Editing a minibinder against a DUF3795 domain-containing protein

The target is a DUF3795 domain-containing protein from unclassified Thermoplasmata.

Target sequence: MSKKQVAFCGYRCDICPAFVKNKDKLIDRTAIRKGWNTFYGFDVPEERIICVGCGETGDHLDTGCPVRPCALSKHLQNCSFCDLFESCDMLKSRADILDEIKRKYPRHISSEEYAIFFRPYEGRRELKKLRKAR

Starting binder sequence: MSRRERRERRRRLEELAREMERVLQRYAAERGRMPPGLYAKLLELRAMVRYTGDAELFREFMEGMFRQFDFSPETKRELRRLADEMEEVMRQ

The two are predicted to dock like this:
């Protein structure tokens, strides 16, 4: 298992199934593709479920993510250091959409589904924790 | 570039973005609902138009969207045409 690794946007790379350092995990790529489609509507082919992490050059799962270039341009370790954190529409929108899915999903979301498909992507919450710890 | 020219460029970008949003909403309607991941990308598009005019960032954003959603060839062509036009405006 990877040591805790937080993306610029607060995502937990260390528990994300796309992260290259997690390639030996028990999570089946077919199940990952299906789950991302079920909860978010993405259609990411199994061979593209690859991410080297925001701080590295190479394959990234969210190609063209606007958060990465923004954080890089400001030379941030992650967005918890950004002066505009509290008003950042990109991070807020991601958090709001995630909360909406969880609240309105028509069935119970199991602990296993939560750990795989939601917990890694609670980025704004993770960044808030980092800000408080400083 | 003058303040007036920047304002006019932004208005053109916003108009093109609304056309792109209409295409994405049509795609969502064909699927019976707006997928949450697509809605997230739509909100990111709005933010990019409002706060940046970086043509290379926009190009990568659109390529990412094409890789993440199963658009029909016709829808891809329509989105590509709009994206090319937006990119052109961003380079002015």
């Amino acid at each position: 298992m990877s040591k805790k690794q937080v993306a610029f946007c607060g995502y937990r790379c260390d528990i994300c199934p796309a992260f290259v350092k997690n390639k030996d995990k028990l999570i089946d790529r077919t199940a990952i593709r299906k789950g991302w489609n079920t909860f978010y509507g993405f259609d990411v082919p199994e061979e593209r479920i690859i991410c080297v992490g925001c701080g590295e050059t190479g394959d990234h799962l969210d190609t063209g993510c606007p958060v990465r270039p923004c954080a890089l341009s400001k030379h941030l370790q992650n967005c918890s250091f950004c002066d505009l954190f509290e008003s950042c529409d990109m991070l807020k929108s991601r958090a709001d959409i995630l909360d909406e899915i969880k609240r309105k999903y028509p069935r119970h979301i199991s602990s296993e589904e939560y750990a795989i498909f939601f917990r890694p992507y609670e980025g704004r919450r993770e960044l808030k924790k980092l800000r408080k710890a400083r | 570039m003058s303040r007036r020219e920047r304002r006019e460029r932004r208005r053109r970008l916003e108009e093109l973005a609304r056309e792109m949003e209409r295409v994405l909403q049509r795609y969502a309607a064909e699927r019976g609902r707006m997928p949450p991941g697509l809605y997230a990308k739509l909100l990111e598009l709005r933010a990019m138009v409002r706060y940046t005019g970086d043509a290379e960032l926009f190009r990568e954003f659109m390529e990412g969207m094409f890789r993440q959603f199963d658009f029909s060839p016709e829808t891809k062509r329509e989105l590509r045409r709009l994206a090319d036009e937006m990119e052109e405006v961003m380079r002015q």

All structures and effects on binding described here are computed predictions, not measurements.

1. The starting binder is the first template, the design that receives the edits and against which the mutant is judged. Classify the effect on binding of K to N at position 41 with F to Y at position 69 as increased, decreased, or unchanged. Prediction: Greatly decreased. In the template, K41 on helix 2 forms a salt bridge with target D62, and loop residue F69 rests against target G41 and F42. The mutant cannot be placed reliably on the target. Losing the charge or adding a hydroxyl to the ring could each be responsible.

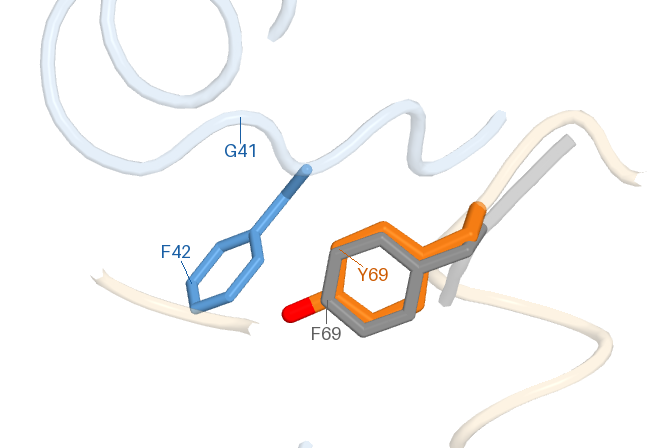
F to Y at position 69 beside target G41 and F42, with the old side chain gray, the new one orange and target residues blue. In every panel, a dashed line is a polar contact in that particular model; the text follows the consensus of the predictions, so the two can differ.

2. Consider Y to L at position 39 with F to S at position 69. Does this raise, lower, or preserve binding? Prediction: Lowers it. On binder helix 2, L39 meets target I97 as the tyrosine does. The small, polar S69, however, gives up the ring's contacts with target G41 and F42, and binder D70 no longer sits close to the like charge of target D43. The lost packing is the likelier cause, though neither edit is isolated.

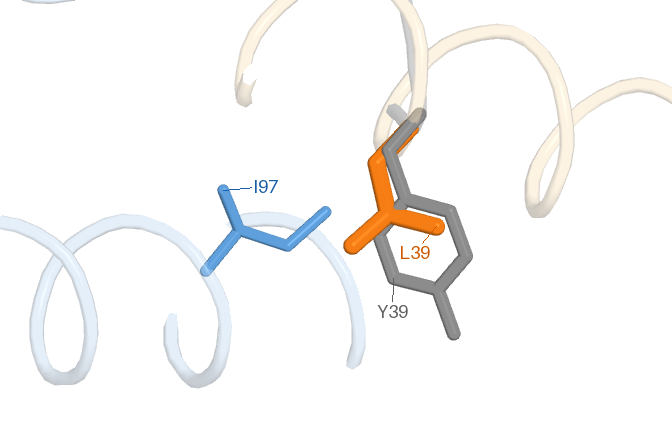
Y to L at position 39, beside target I97.

3. Does P to L at position 36 with G to M at position 37 strengthen binding? Prediction: No, binding gets weaker. Both larger helix 2 residues add contacts: L36 reaches target I97 and E100 besides Y40 and I101, M37 lies against target Y40 and F42, and both make backbone hydrogen bonds to that Y40. Meanwhile binder Y39 trades target I97 for E100, binder F69 loses target F42, and binder K41 nears the like-charged target R94. The added bulk may displace better interactions than it supplies.

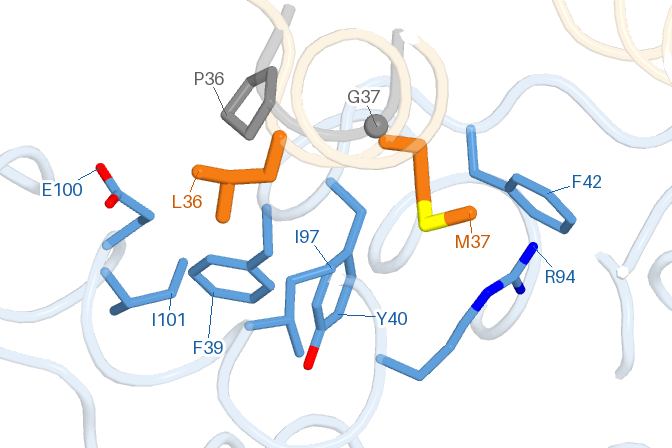
P to L at position 36 and G to M at position 37, with target Y40, F42, I97, E100 and I101.

4. Statement: E to M at position 44 would impair recognition of the target. True? Prediction: True, recognition would be impaired. Binder E44, on helix 2, lies against target P66 and forms a salt bridge with target R94. Methionine keeps the proline contact and adds target M90, but has no charge to offer the arginine. The extra nonpolar contact apparently cannot repay that loss.

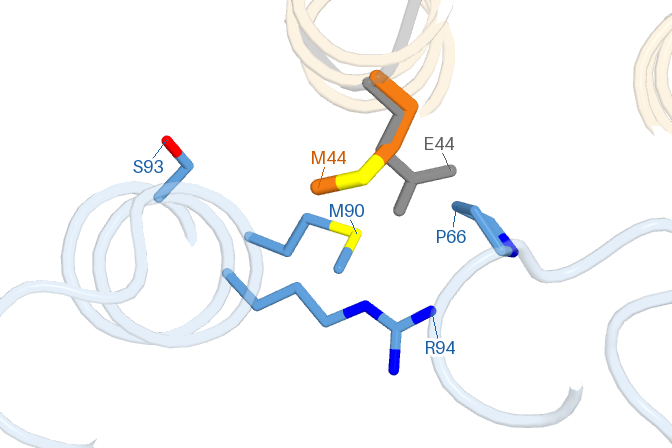
E to M at position 44, with target P66, M90, S93 and R94.

5. Classify the effect on binding of Q to T at position 68 as increased, decreased, or unchanged. Prediction: Increased. On binder helix 3, both residues touch target F42 and make a backbone hydrogen bond with target D43. Threonine actually loses the glutamine's hydrogen bond to target D62, so the contacts do not explain the gain. Possibly a shorter, less flexible side chain costs less to hold in place. This mutant becomes the template.

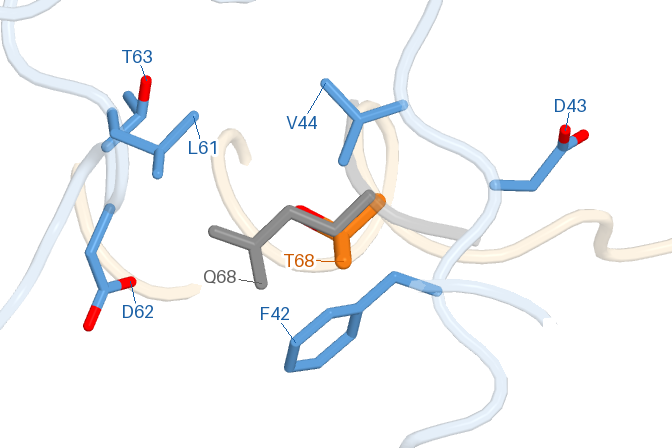
Q to T at position 68, with target F42, D43 and D62.

6. Consider A to E at position 47 with E to P at position 60. Does this raise, lower, or preserve binding? Prediction: Lowers it sharply. The template's A47, on helix 2, sits against target M90, while its E60, on helix 3, only grazes target T63 and G64. No dependable bound arrangement emerges for the mutant. Glutamate brings charge to a nonpolar contact and proline tends to break helices, so either could do the damage.

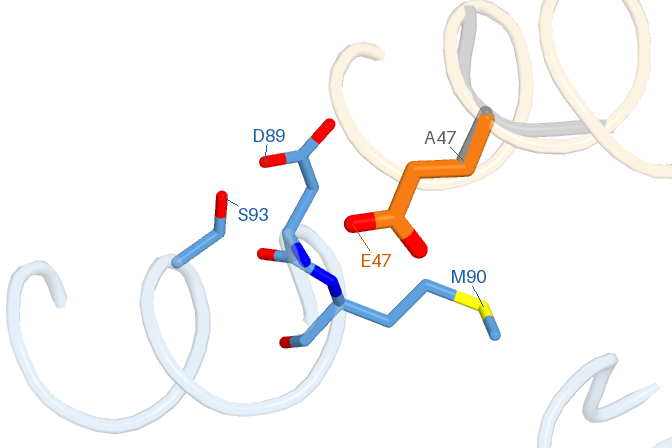
A to E at position 47, with the mutant laid onto the template's pose near target D89, M90 and S93.

7. Does E to M at position 44 strengthen binding now that the template carries T68? Prediction: No, binding gets much weaker. Here binder E44 lies near the negative target D62 while still meeting target P66 and R94. Methionine would remove that repulsion, yet the mutant's position on the target becomes uncertain. As in mutant 4, the salt bridge to R94 appears to be worth keeping.

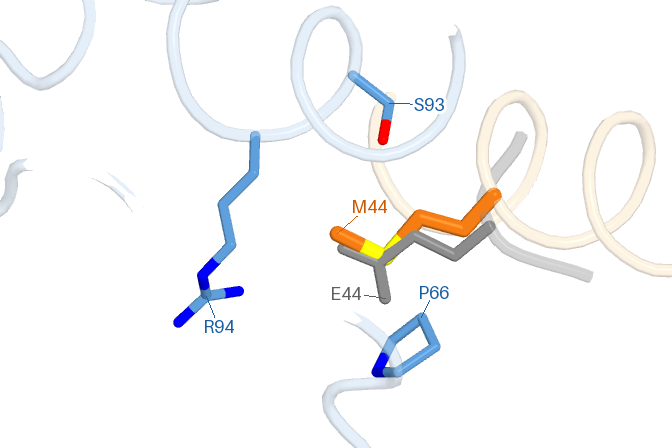
E to M at position 44, with target P66, S93 and R94.

8. Statement: E to M at position 44 with F to Y at position 61 would impair recognition. True? Prediction: True, and severely. Binder F61, on helix 3, only brushes target G64 and P66 in the template, and the mutant's contacts are too uncertain to read. The edit at 44 causes a large drop alone, so the tyrosine offers no evident rescue, and its own effect is unknown.

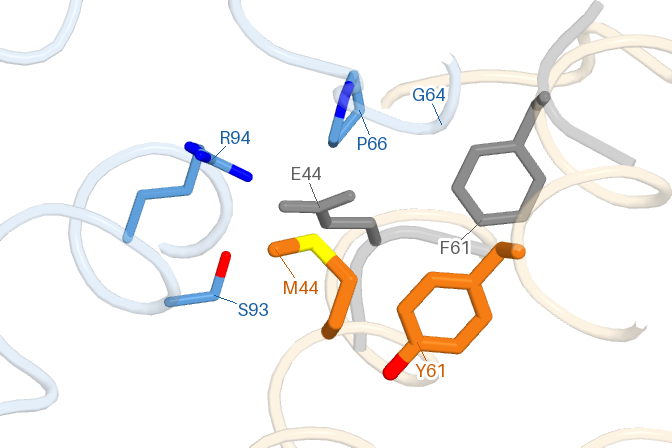
E to M at position 44 and F to Y at position 61, with target G64, P66, S93 and R94.

9. Classify the effect on binding of E to N at position 60 as increased, decreased, or unchanged. Prediction: Greatly decreased. Old and new residues alike make only glancing contact with target T63 and G64, which leaves the result unexplained. Asparagine, like the proline of mutant 6, is uncharged and less suited to a helix than glutamate, so the cost may lie within binder helix 3.

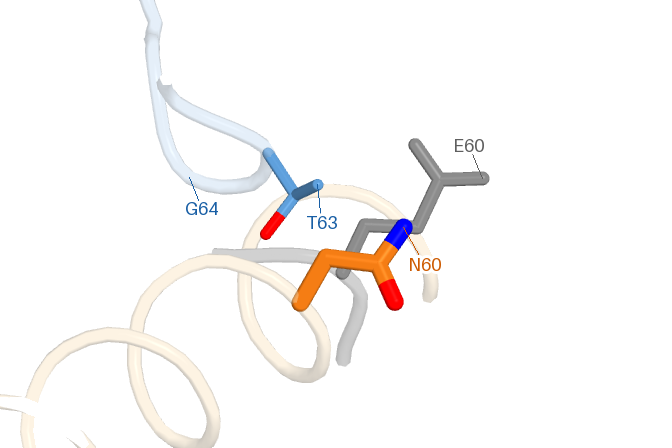
E to N at position 60, beside target T63 and G64.

10. Consider Y to L at position 39 with A to M at position 40. Does this raise, lower, or preserve binding? Prediction: Raises it. On binder helix 2, A40 hardly reaches target I97, whereas the longer methionine settles against target Y40 and I97. Binder L39 keeps the tyrosine's contact with that isoleucine. Fuller coverage of this hydrophobic patch is a plausible reason, though the credit belongs to the pair. Both edits join T68 in the template.

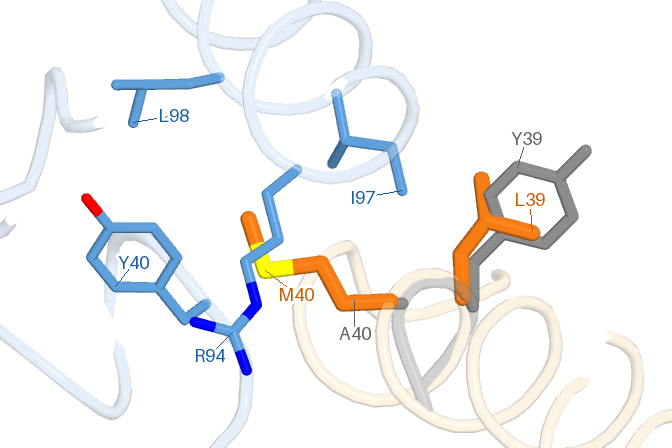
A to M at position 40 and Y to L at position 39, with target Y40, R94, I97 and L98.

11. Does Y to W at position 27 with L to V at position 57 strengthen binding? Prediction: No, binding stays about the same. Position 27, on binder helix 1, has no lasting contact with the target with either ring. On helix 3, valine touches target P69 as leucine does. Binder L43 picks up a contact with target I97, to no evident benefit.

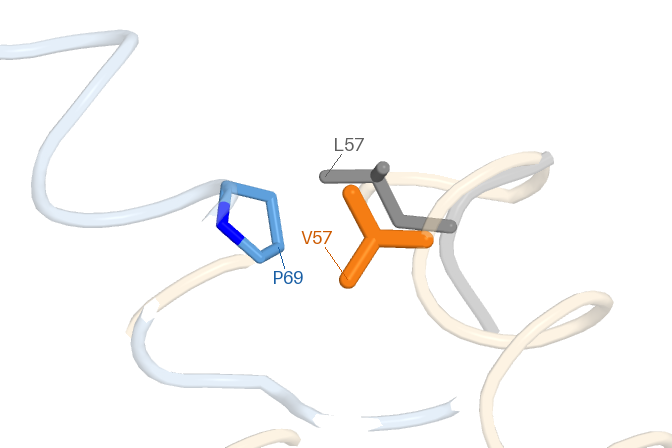
L to V at position 57, beside target P69.

12. Statement: L to V at position 57 with R to S at position 67 would impair recognition. True? Prediction: Not true; recognition stays roughly steady. Binder V57 still meets target P69. On binder helix 3, R67 hydrogen bonds to target T63 and leans on target R48 despite their shared positive charge. Serine only skims these residues and target D43, V44 and P45. Relief from repulsion may offset the lost contacts.

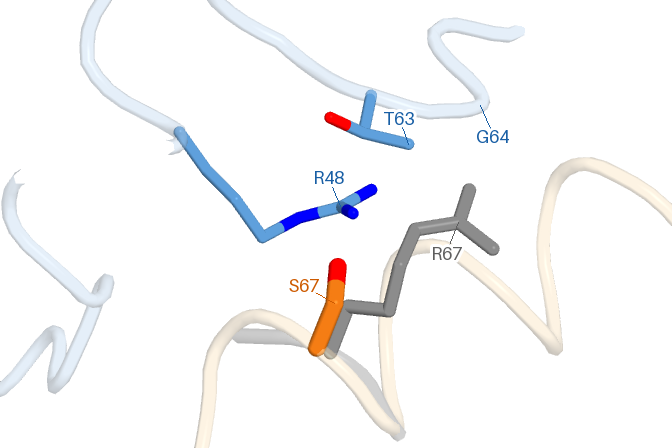
R to S at position 67, with target R48, T63 and G64.

13. Classify the effect on binding of F to Q at position 69 as increased, decreased, or unchanged. Prediction: Decreased. Glutamine makes only faint contact with target G41 and F42, and neighboring binder T68 loses F42 too, although binder L43 gains target I97. A flat, nonpolar ring seems to suit this target loop, consistent with mutants 1 and 2, where position 69 also becomes more polar.

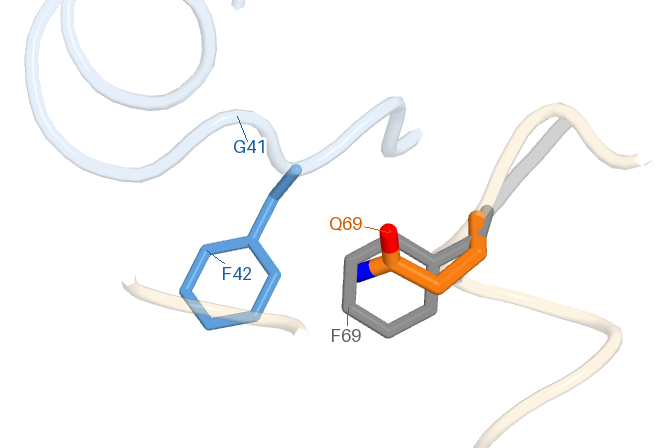
F to Q at position 69, beside target G41 and F42.

14. Consider K to R at position 41 with L to K at position 43. Does this raise, lower, or preserve binding? Prediction: Roughly preserves it. On binder helix 2, arginine keeps the salt bridge to target D62, and lysine takes over the leucine's contact with target S93. Binder R41 approaches the positive target R94, while binder E44 is no longer near the negative target D62. These shifts in repulsion may cancel.

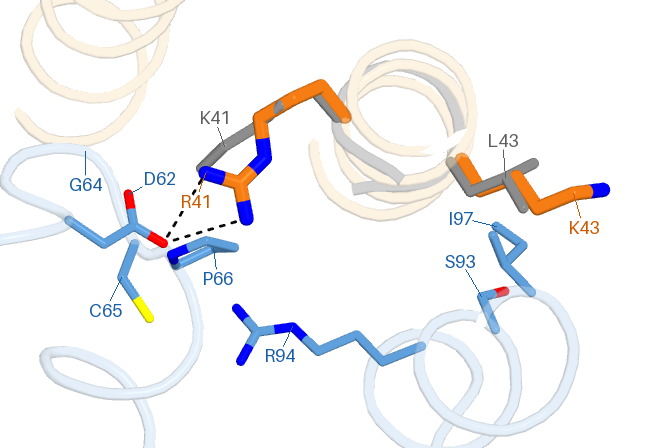
K to R at position 41 and L to K at position 43, with target D62, S93, R94 and I97.

15. Does A to E at position 47 with F to L at position 61 strengthen binding? Prediction: No, binding gets much weaker. Binder E47 exchanges the alanine's contact with target M90 for a place near the like-charged target D89. Binder L61 still grazes target G64 but misses P66. Repulsion at 47 would also fit mutant 6, though neither mutant tests that edit alone.

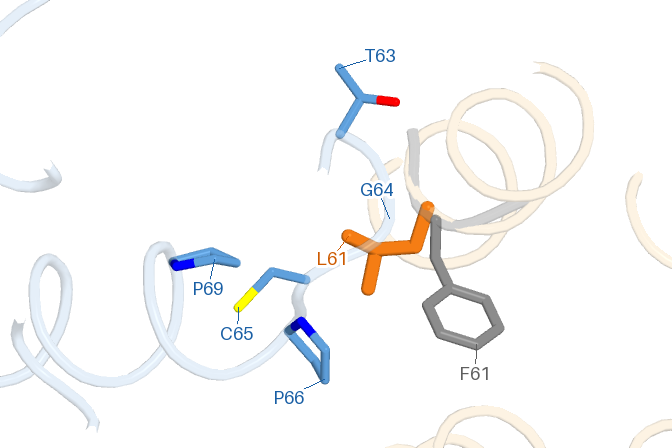
F to L at position 61, with target G64, P66 and their neighbors.

16. Statement: L to V at position 57 alone would impair recognition. True? Prediction: Not true; recognition stays about level. The shorter branched side chain maintains the contact with target P69. In agreement with mutants 11 and 12, either nonpolar residue seems sufficient against the proline ring. The template retains leucine.

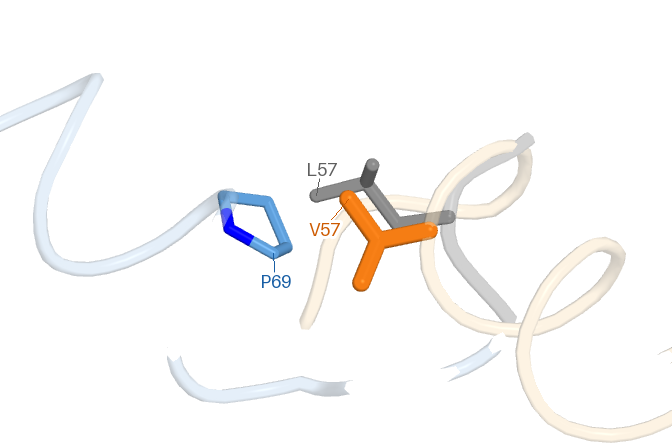
L to V at position 57, next to target P69.

17. Classify the effect on binding of M to W at position 40 as increased, decreased, or unchanged. Prediction: Greatly decreased. Tryptophan keeps target I97 and reaches target Y11, F42 and R94, but loses the methionine's contact with target Y40. Its broad, rigid ring probably fits this patch less well than a flexible chain, despite touching more of the target.

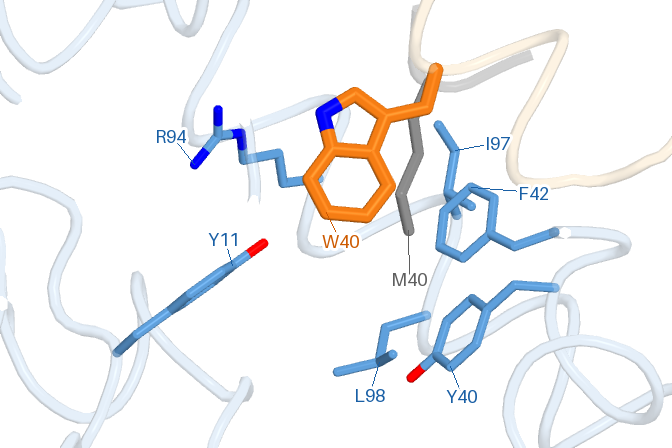
M to W at position 40, with target Y11, Y40, F42, R94 and I97.

18. Consider M to F at position 40 with R to E at position 67. Does this raise, lower, or preserve binding? Prediction: Lowers it. Binder F40 keeps target Y40 and I97 and adds target R94 and I101, while binder L43 also reaches I97. Binder E67 turns repulsion from target R48 into a salt bridge, but loses the hydrogen bond to target T63. These mostly favorable contacts do not explain the drop. A poorly fitting ring would echo mutant 17, but either edit could be responsible.

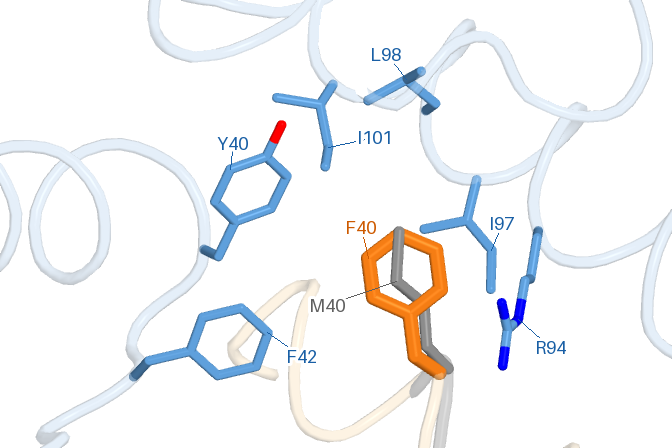
M to F at position 40, with target Y40, R94, I97 and I101.

The best design overall is mutant 10, which carries Y to L at position 39, A to M at position 40 and Q to T at position 68. It is predicted to bind better than the starting binder, and its interface is modelled with confidence.

Final binder sequence: MSRRERRERRRRLEELAREMERVLQRYAAERGRMPPGLLMKLLELRAMVRYTGDAELFREFMEGMFRTFDFSPETKRELRRLADEMEEVMRQ

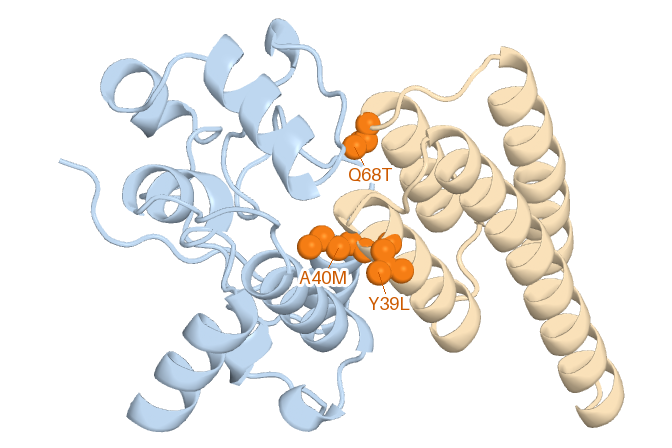
The whole final complex, with the target pale blue, the binder pale orange and the side chains that differ from the start as orange spheres.

The predictions favor a binder whose helix 2 covers the target's hydrophobic Y40, I97 and I101, using P36 and the pair L39 and M40, with a backbone hydrogen bond from G37. Beside that patch, they favor complementary charges: lysine or arginine at binder position 41 for target D62, and glutamate at 44 for target R94. Against the target loop from G41 to D43, they favor threonine at binder position 68 and phenylalanine at 69. A small, nonpolar residue at 47 appears to suit target M90, and glutamate at 60 is worth keeping despite its light contact. Binder positions 27, 43, 57 and 67 show some latitude.

The predictions argue against removing the charge at binder position 44, placing tryptophan at 40, making 69 polar or putting a poor helix former at 60. On the weaker evidence of paired edits, they also discourage phenylalanine at 40, bulk at 36 and 37, and a negative charge at 47 near target D89.